# Fitting a nanobody to a MoaD/ThiS family protein

A glycine sits in a loop on our target, a MoaD/ThiS family protein from the TACK group of archaea. With no side chain, it leaves its backbone open to a binder, beside strands rich in leucine and valine. We edit a nanobody against this site, building each step on the best design so far, the baseline. All structures and binding outcomes here come from computation, not experiment.

Target: MKVKARFVGSLRTLSGKEVLNLELQKPLSLLEVMKKIAKDRPKLRQSFAVLQPRKSRTAMLILVNGREVSVLNGLETTIKNGDEVVFVPVLHGG

Starting nanobody: EVQLVESGGGLVQAGGSLRLSCVASGISSSIYAMAWYRQPPGNERDWVATIVDDLPNYADSVKGRFTVSRDNAKNTLYLQMNSLEPEDTATYYCWDLINKIWGQGTLVTVSS

Folding the sequences together gives this model.
Amino acid sequence: MKVKARFVGSLRTLSGKEVLNLELQKPLSLLEVMKKIAKDRPKLRQSFAVLQPRKSRTAMLILVNGREVSVLNGLETTIKNGDEVVFVPVLHGG
Amino acid sequence: EVQLVESGGGLVQAGGSLRLSCVASGISSSIYAMAWYRQPPGNERDWVATIVDDLPNYADSVKGRFTVSRDNAKNTLYLQMNSLEPEDTATYYCWDLINKIWGQGTLVTVSS
């Protein structure tokens, strides 16, 4: 099955591409997908606060097919064939 | 401190069009990551559309009929609603995904 991971703004540099196309053997949770993406991308792993022992000061929004995961199942949201996951850096405020 | 004010709602006949506006104001206000929600009478708020940077997304029920856009110079988010149906009747809210702020809403009534 195929899933798109899209990175907005500064996250594109960390991922190396605006869009990563992932091939999965089965549906995975969002957390499992994030671990898969970060496996070979240590700078991106640092931005994924849930994968850090200490919370990052840079917050991130995560959307699945345009909906923020907080209105879905959070990190346990099931990612299925054809889904697009968008990672959005939160802008630094003053 | 950040405030969102929606406008453009009203009464429209089925098949008609409306454009909603959401003006963001206040210190550090931004329209970078915004969404439109709607609340039909007696129901929950339903997601309508999201725009982050230049990437819009739409609920299936409005795809092809509604277009979200923004004007950064005016700090204003728009929702162009075409081919309106009675089922689109709701109070429409803009939502700032970063600051977690709702607007006060604007009522859209679509009549047969």

Numbering is sequential along each chain, not by an antibody scheme. The glycine is target Gly66, and the nanobody's Trp47, Thr50 and Asn57 gather around it, with Thr50 hydrogen-bonding to its backbone.

## CDR3 beside the target's glutamate

Step 1 is L97T, in the nanobody's CDR3 loop, where Leu97 rests against target Leu61 and Glu68. The variant is predicted to bind worse. It has no reliable placement on the target, perhaps because a small polar side chain covers Leu61 poorly.

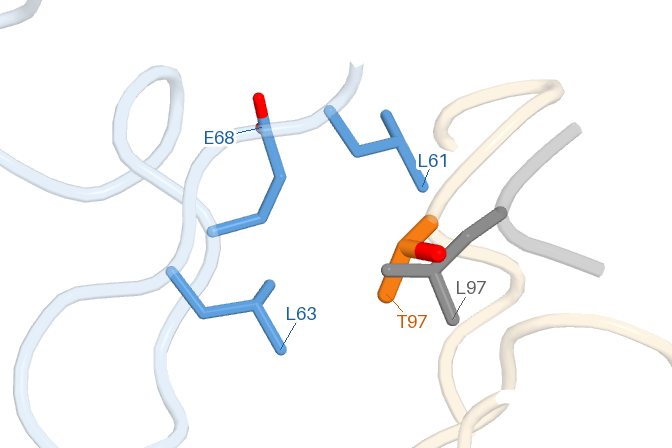
L97T near target Leu61 and Glu68, with the old side chain gray, the new one orange and target residues blue. Here and below, any dashes link polar atoms that lie close in one sampled model; only those that persist from model to model count as bonds in the text.

Step 2, L97P, replaces the same leucine and ranks about the same, so Leu97 stays. Proline keeps both contacts, suggesting that a compact nonpolar ring can do this job too.

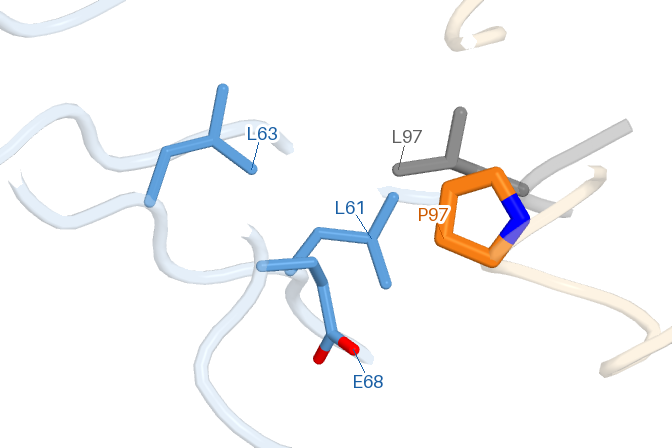
L97P beside target Leu61, Leu63 and Glu68.

## CDR2 along the strands and glycine loop

Step 3, L55W, enlarges a residue that leans on target Arg6. Predicted binding is essentially unchanged, and Leu55 stays. Tryptophan meets the same arginine and finds no new partner for its extra bulk.

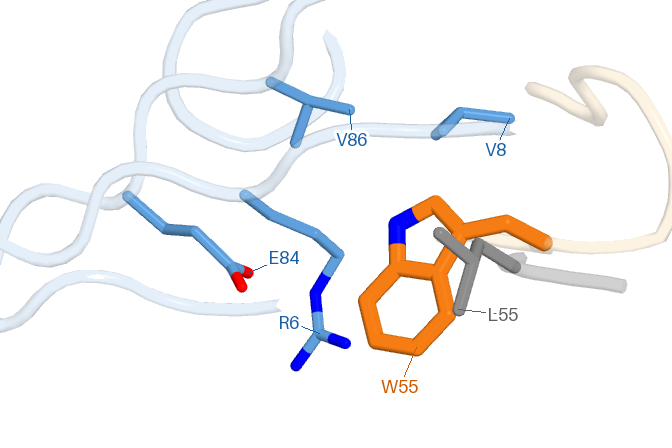
L55W with target Arg6, Val8, Glu84 and Val86.

Step 4 is N57F, at an asparagine that contacts target Gly66. The modelled interaction gets much stronger, and this becomes the baseline. Phe57 keeps that contact and reaches target Leu63 and Val86, probably burying nonpolar surface that the short amide left exposed.

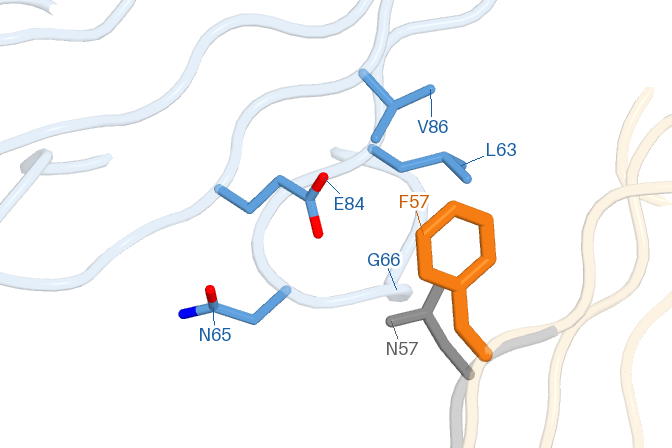
N57F among target Leu63, Gly66 and Val86.

Step 5 combines T50K, L55G, F57M and L97F. Thr50 bonds to target Gly66, Leu55 now only grazes target Arg6 and Val8, and Phe57 and Leu97 sit as described above. This variant ranks far worse and is dropped. No dependable bound structure emerges; losing the ring or the hydrogen bond could be responsible, but the edits cannot be separated.

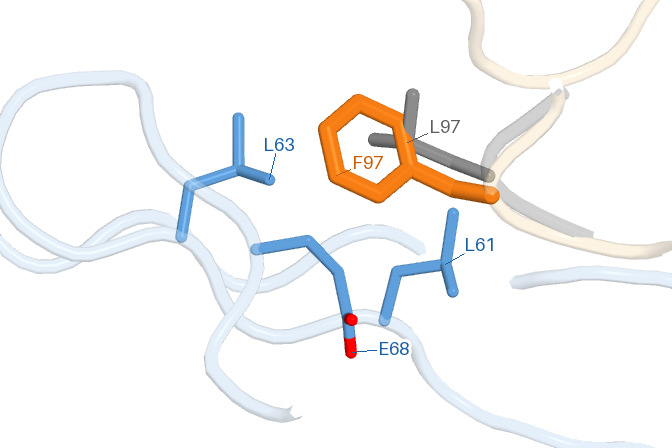
L97F near target Leu61 and Glu68, with the variant laid onto the earlier design's pose.

## CDR1, CDR3 and the nonpolar patch

Step 6, K100R, changes the lysine that forms a salt bridge with target Glu68. The ranking hardly moves, so the baseline keeps lysine. Arginine preserves the charge pair and adds a hydrogen bond to target Ser70, with no evident benefit.

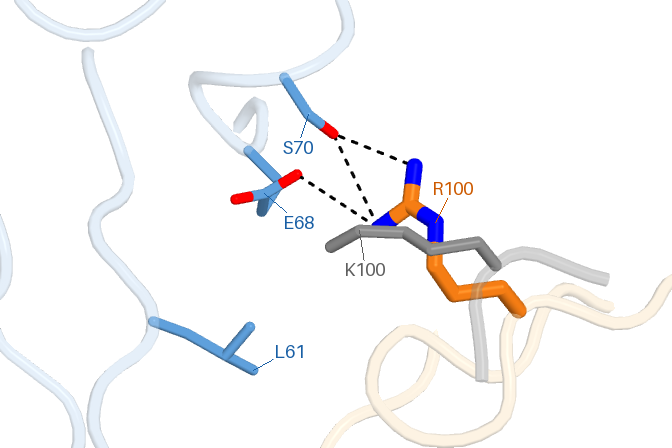
K100R with target Leu61, Glu68 and Ser70.

Step 7 makes Y32M, V52L, L55I and I98W. On the target, Val88 meets the nanobody's Tyr32 and Val52, Leu63 also meets Val52, and Val90 meets Ile98; Leu55 makes only glancing contact. We get a far weaker predicted binder and discard it. Its position is uncertain, so crowding by the larger residues at 52 and 98 is only a guess.

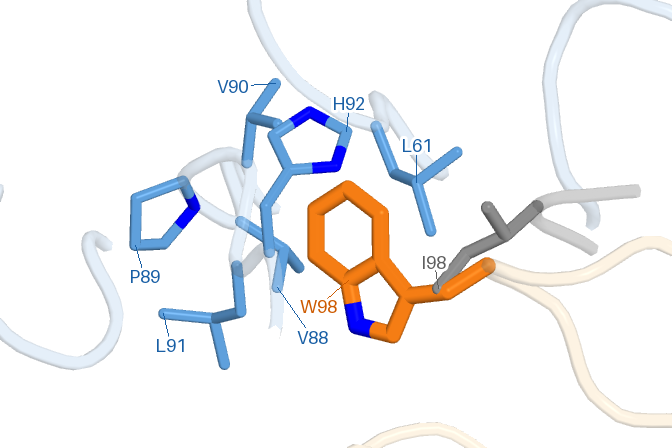
I98W near target Leu61, Val88 and Val90.

Step 8 is A33V, at a CDR1 alanine that just reaches target Leu61. The design is predicted to bind better, and Val33 joins the baseline. Valine settles against target Leu61 and Val88, plausibly filling a nonpolar gap. The nanobody also shifts: Ile31 gains target Val8, Val88 and Pro89, while Tyr32 and Val52 lose their close packing. The gain may owe something to this rearrangement.

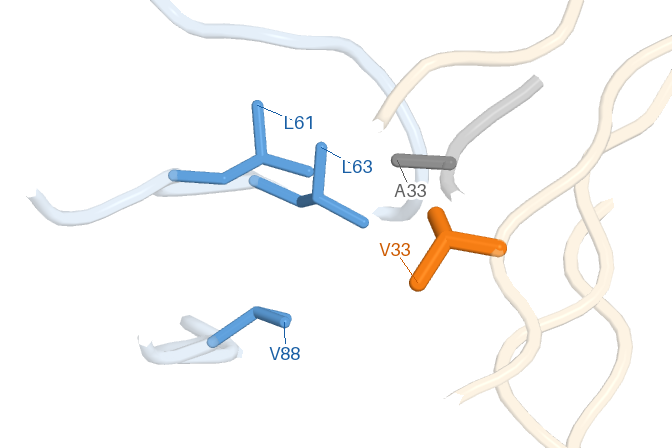
A33V beside target Leu61, Leu63 and Val88.

## Across the binding loops

Step 9 brings P56T, F57N, L97K and I98V. Pro56 has no lasting contact, Phe57 now lies against target Asn65, Gly66, Glu84 and Val86, Leu97 meets target Leu61, and Ile98 skims target Leu61, Val88 and Val90. The combination ranks far worse and is set aside. It yields no trustworthy complex, possibly because two nonpolar contact residues turn polar or charged.

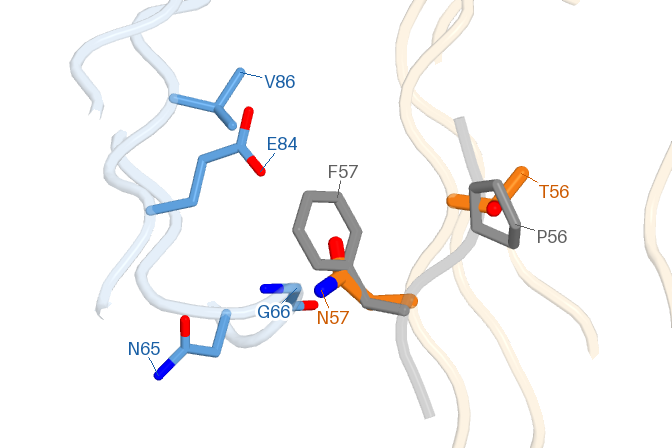
F57N and P56T with target Asn65, Gly66, Glu84 and Val86.

Step 10 tries I31L, V33I, V52T and L97F. Ile31, Val33 and Leu97 together cover target Val8, Leu61, Val88 and Pro89, while Val52 brushes the strands. This is expected to be a much weaker binder, and the baseline holds. Extra bulk at 33 or 97 might spoil the fit, but there is no reliable structure to check.

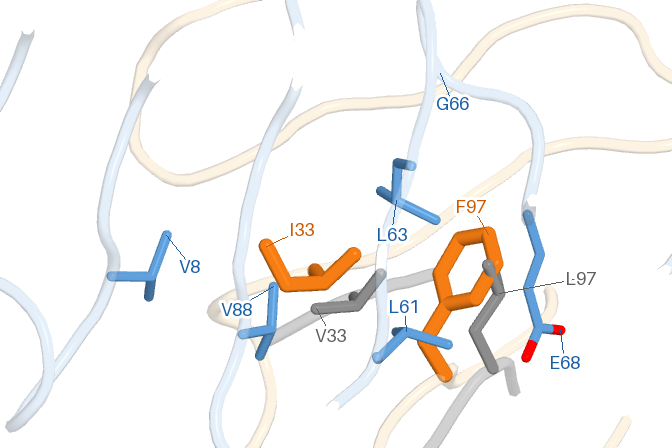
L97F and V33I near target Leu61, Leu63, Glu68 and Val88.

In step 11, I31W, T50Y, I98V and K100I alter Ile31's nonpolar contacts, Ile98's light ones, and the polar links to target Gly66 and Glu68. The modelled interaction gets far weaker, so none is kept. The binding geometry is unresolved. Isoleucine cannot form a salt bridge and the large rings may clash, though no single edit can be blamed.

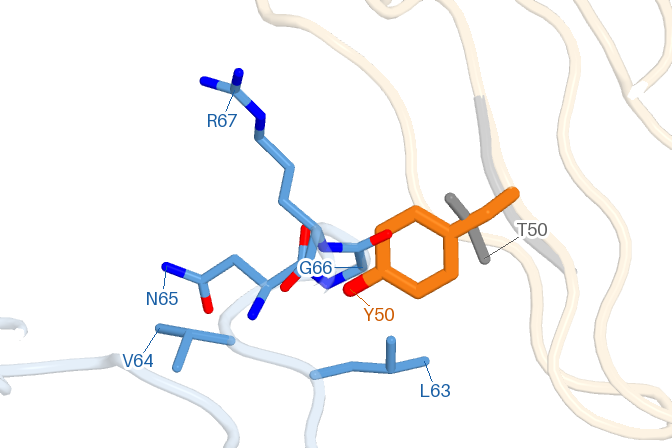
T50Y near target Asn65, Gly66 and Arg67, with the variant laid onto the earlier design's pose.

## The rim and its neighbours

Step 12, S30R, changes a serine with no stable target contact. It ranks level with the baseline and is not adopted. Arginine finds no partner either, which likely explains the tie.

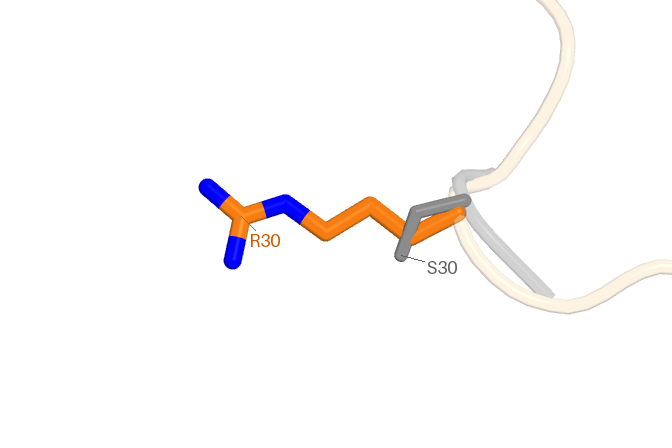
S30R, with no target residue close enough to draw.

Step 13 combines V52A, L55I, L97V and K100R. Val52 lightly touches target Val8, Leu63 and Val86, while the others meet target Arg6, Leu61 and Glu68, respectively. The variant is predicted to bind worse and is left behind. The Arg6 contact and salt bridge survive, but Ala52 and Val97 scarcely reach the target, and Ile31 loses target Val88. Shorter side chains may loosen the packing.

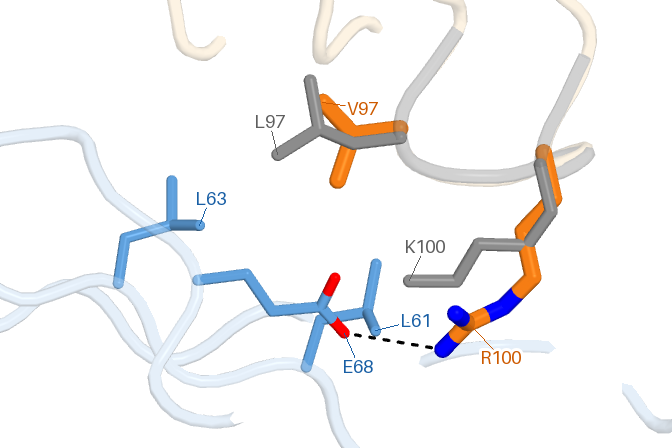
L97V and K100R with target Leu61, Leu63 and Glu68.

Step 14 is I31Q, replacing the isoleucine on target Val8, Val88 and Pro89. Predicted binding stays about the same, and Ile31 remains. Glutamine holds none of those contacts steadily, so the contacts do not explain the tie.

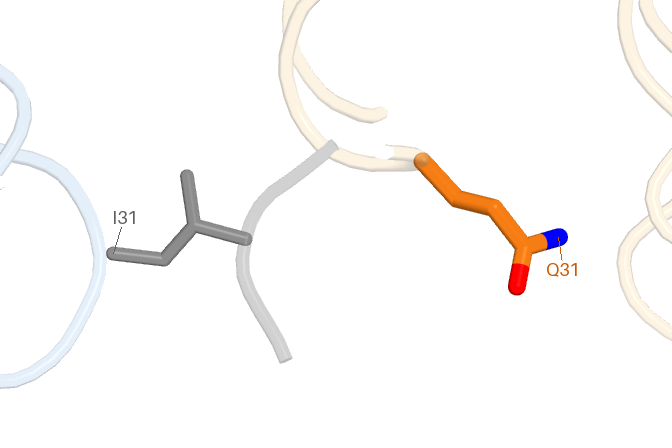
I31Q, with the old binder laid onto the new pose and no target residue close enough to draw.

## CDR2 at the glycine loop

Step 15, F57L, swaps out the ring lying on target Asn65, Gly66, Glu84 and Val86. The design ranks far worse, so Phe57 stays. Of those partners, leucine keeps only Gly66. The nanobody's Trp47 and Val52 gain contacts while Ile31 and Val33 lose some. Being nonpolar is apparently not enough here.

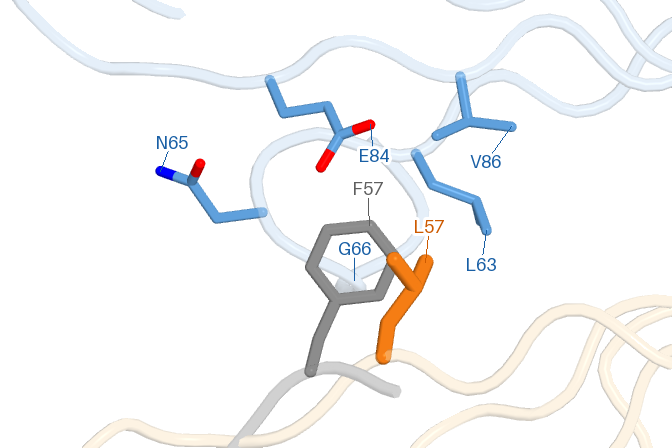
F57L with target Asn65, Gly66, Glu84 and Val86.

Step 16, F57A, replaces the same ring with a methyl group. The result is expected to be a far weaker binder and is also dropped. Alanine only grazes target Asn65 and Gly66, supporting the idea that a broad, flat side chain is needed to span loop and strand.

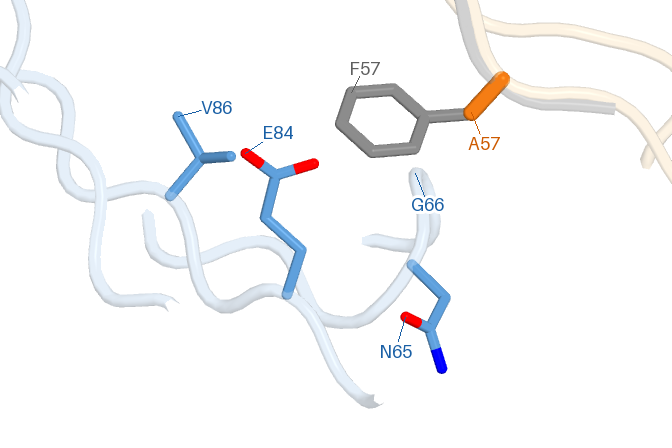
F57A with target Asn65, Gly66, Glu84 and Val86.

## CDR3 and the periphery

Step 17 makes S30R, D53E, I98L and K100R. Ser30 has no steady partner, Asp53 brushes target Val8, Ile98 skims target Leu61, Val88 and Val90, and Lys100 pairs with target Glu68. The modelled interaction gets stronger, and all four edits are kept.

Leu98 now sits firmly on target Leu61 and Val88, while the other edited positions keep their roles. Target Glu68 also gains a hydrogen bond from the nanobody's Trp95 and contact with Leu97. Since S30R and K100R each made little difference alone, leucine's different branching is a plausible cause, but neither I98L nor D53E is tested by itself.

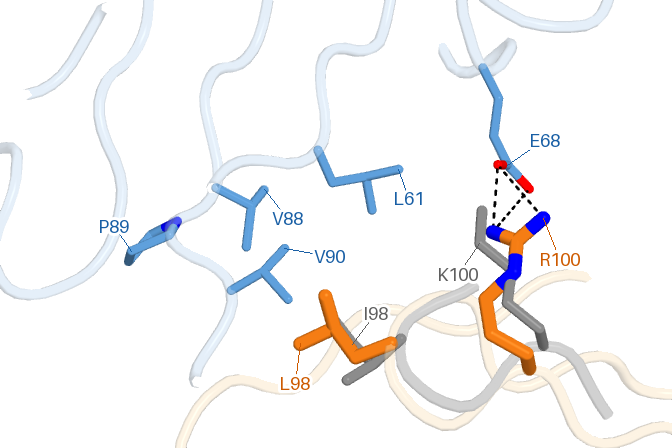
I98L and K100R near target Leu61, Glu68, Val88 and Val90.

## The whole interface

The best design comes from step 17 and carries S30R, A33V, D53E, N57F, I98L and K100R. It ranks far better than the start, and its interface is predicted with confidence.

Final nanobody: EVQLVESGGGLVQAGGSLRLSCVASGISSRIYVMAWYRQPPGNERDWVATIVEDLPFYADSVKGRFTVSRDNAKNTLYLQMNSLEPEDTATYYCWDLLNRIWGQGTLVTVSS

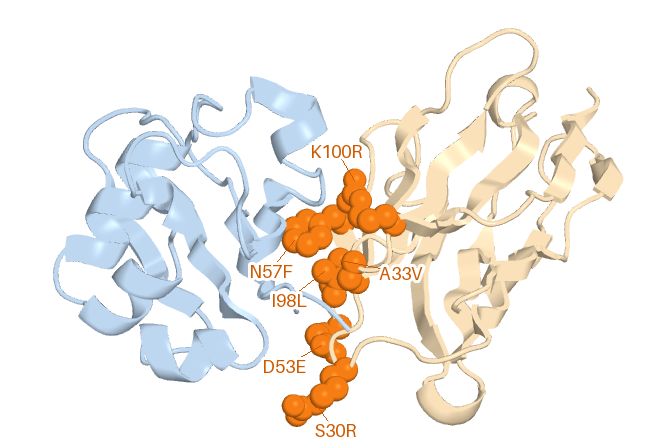
The final complex, with the target pale blue, the binder pale orange and side chains that differ from the start as orange spheres.

Most clearly, the predictions favor phenylalanine at nanobody position 57, spanning the target's Gly66 loop and Val86. They also favor moderately sized nonpolar residues over target Leu61 and Val88: valine at 33, leucine or proline at 97 and, less certainly, leucine at 98. Every baseline keeps Thr50 at the target's Gly66 backbone and a lysine or arginine at 100 facing target Glu68, though neither link is ever removed alone. Nanobody positions 30, 31 and 55 look more forgiving.

The predictions argue against asparagine, leucine or alanine at 57, and against threonine at 97. They also suggest caution with combinations that add bulk or charge to closely packed positions, or that trim several contact residues at once.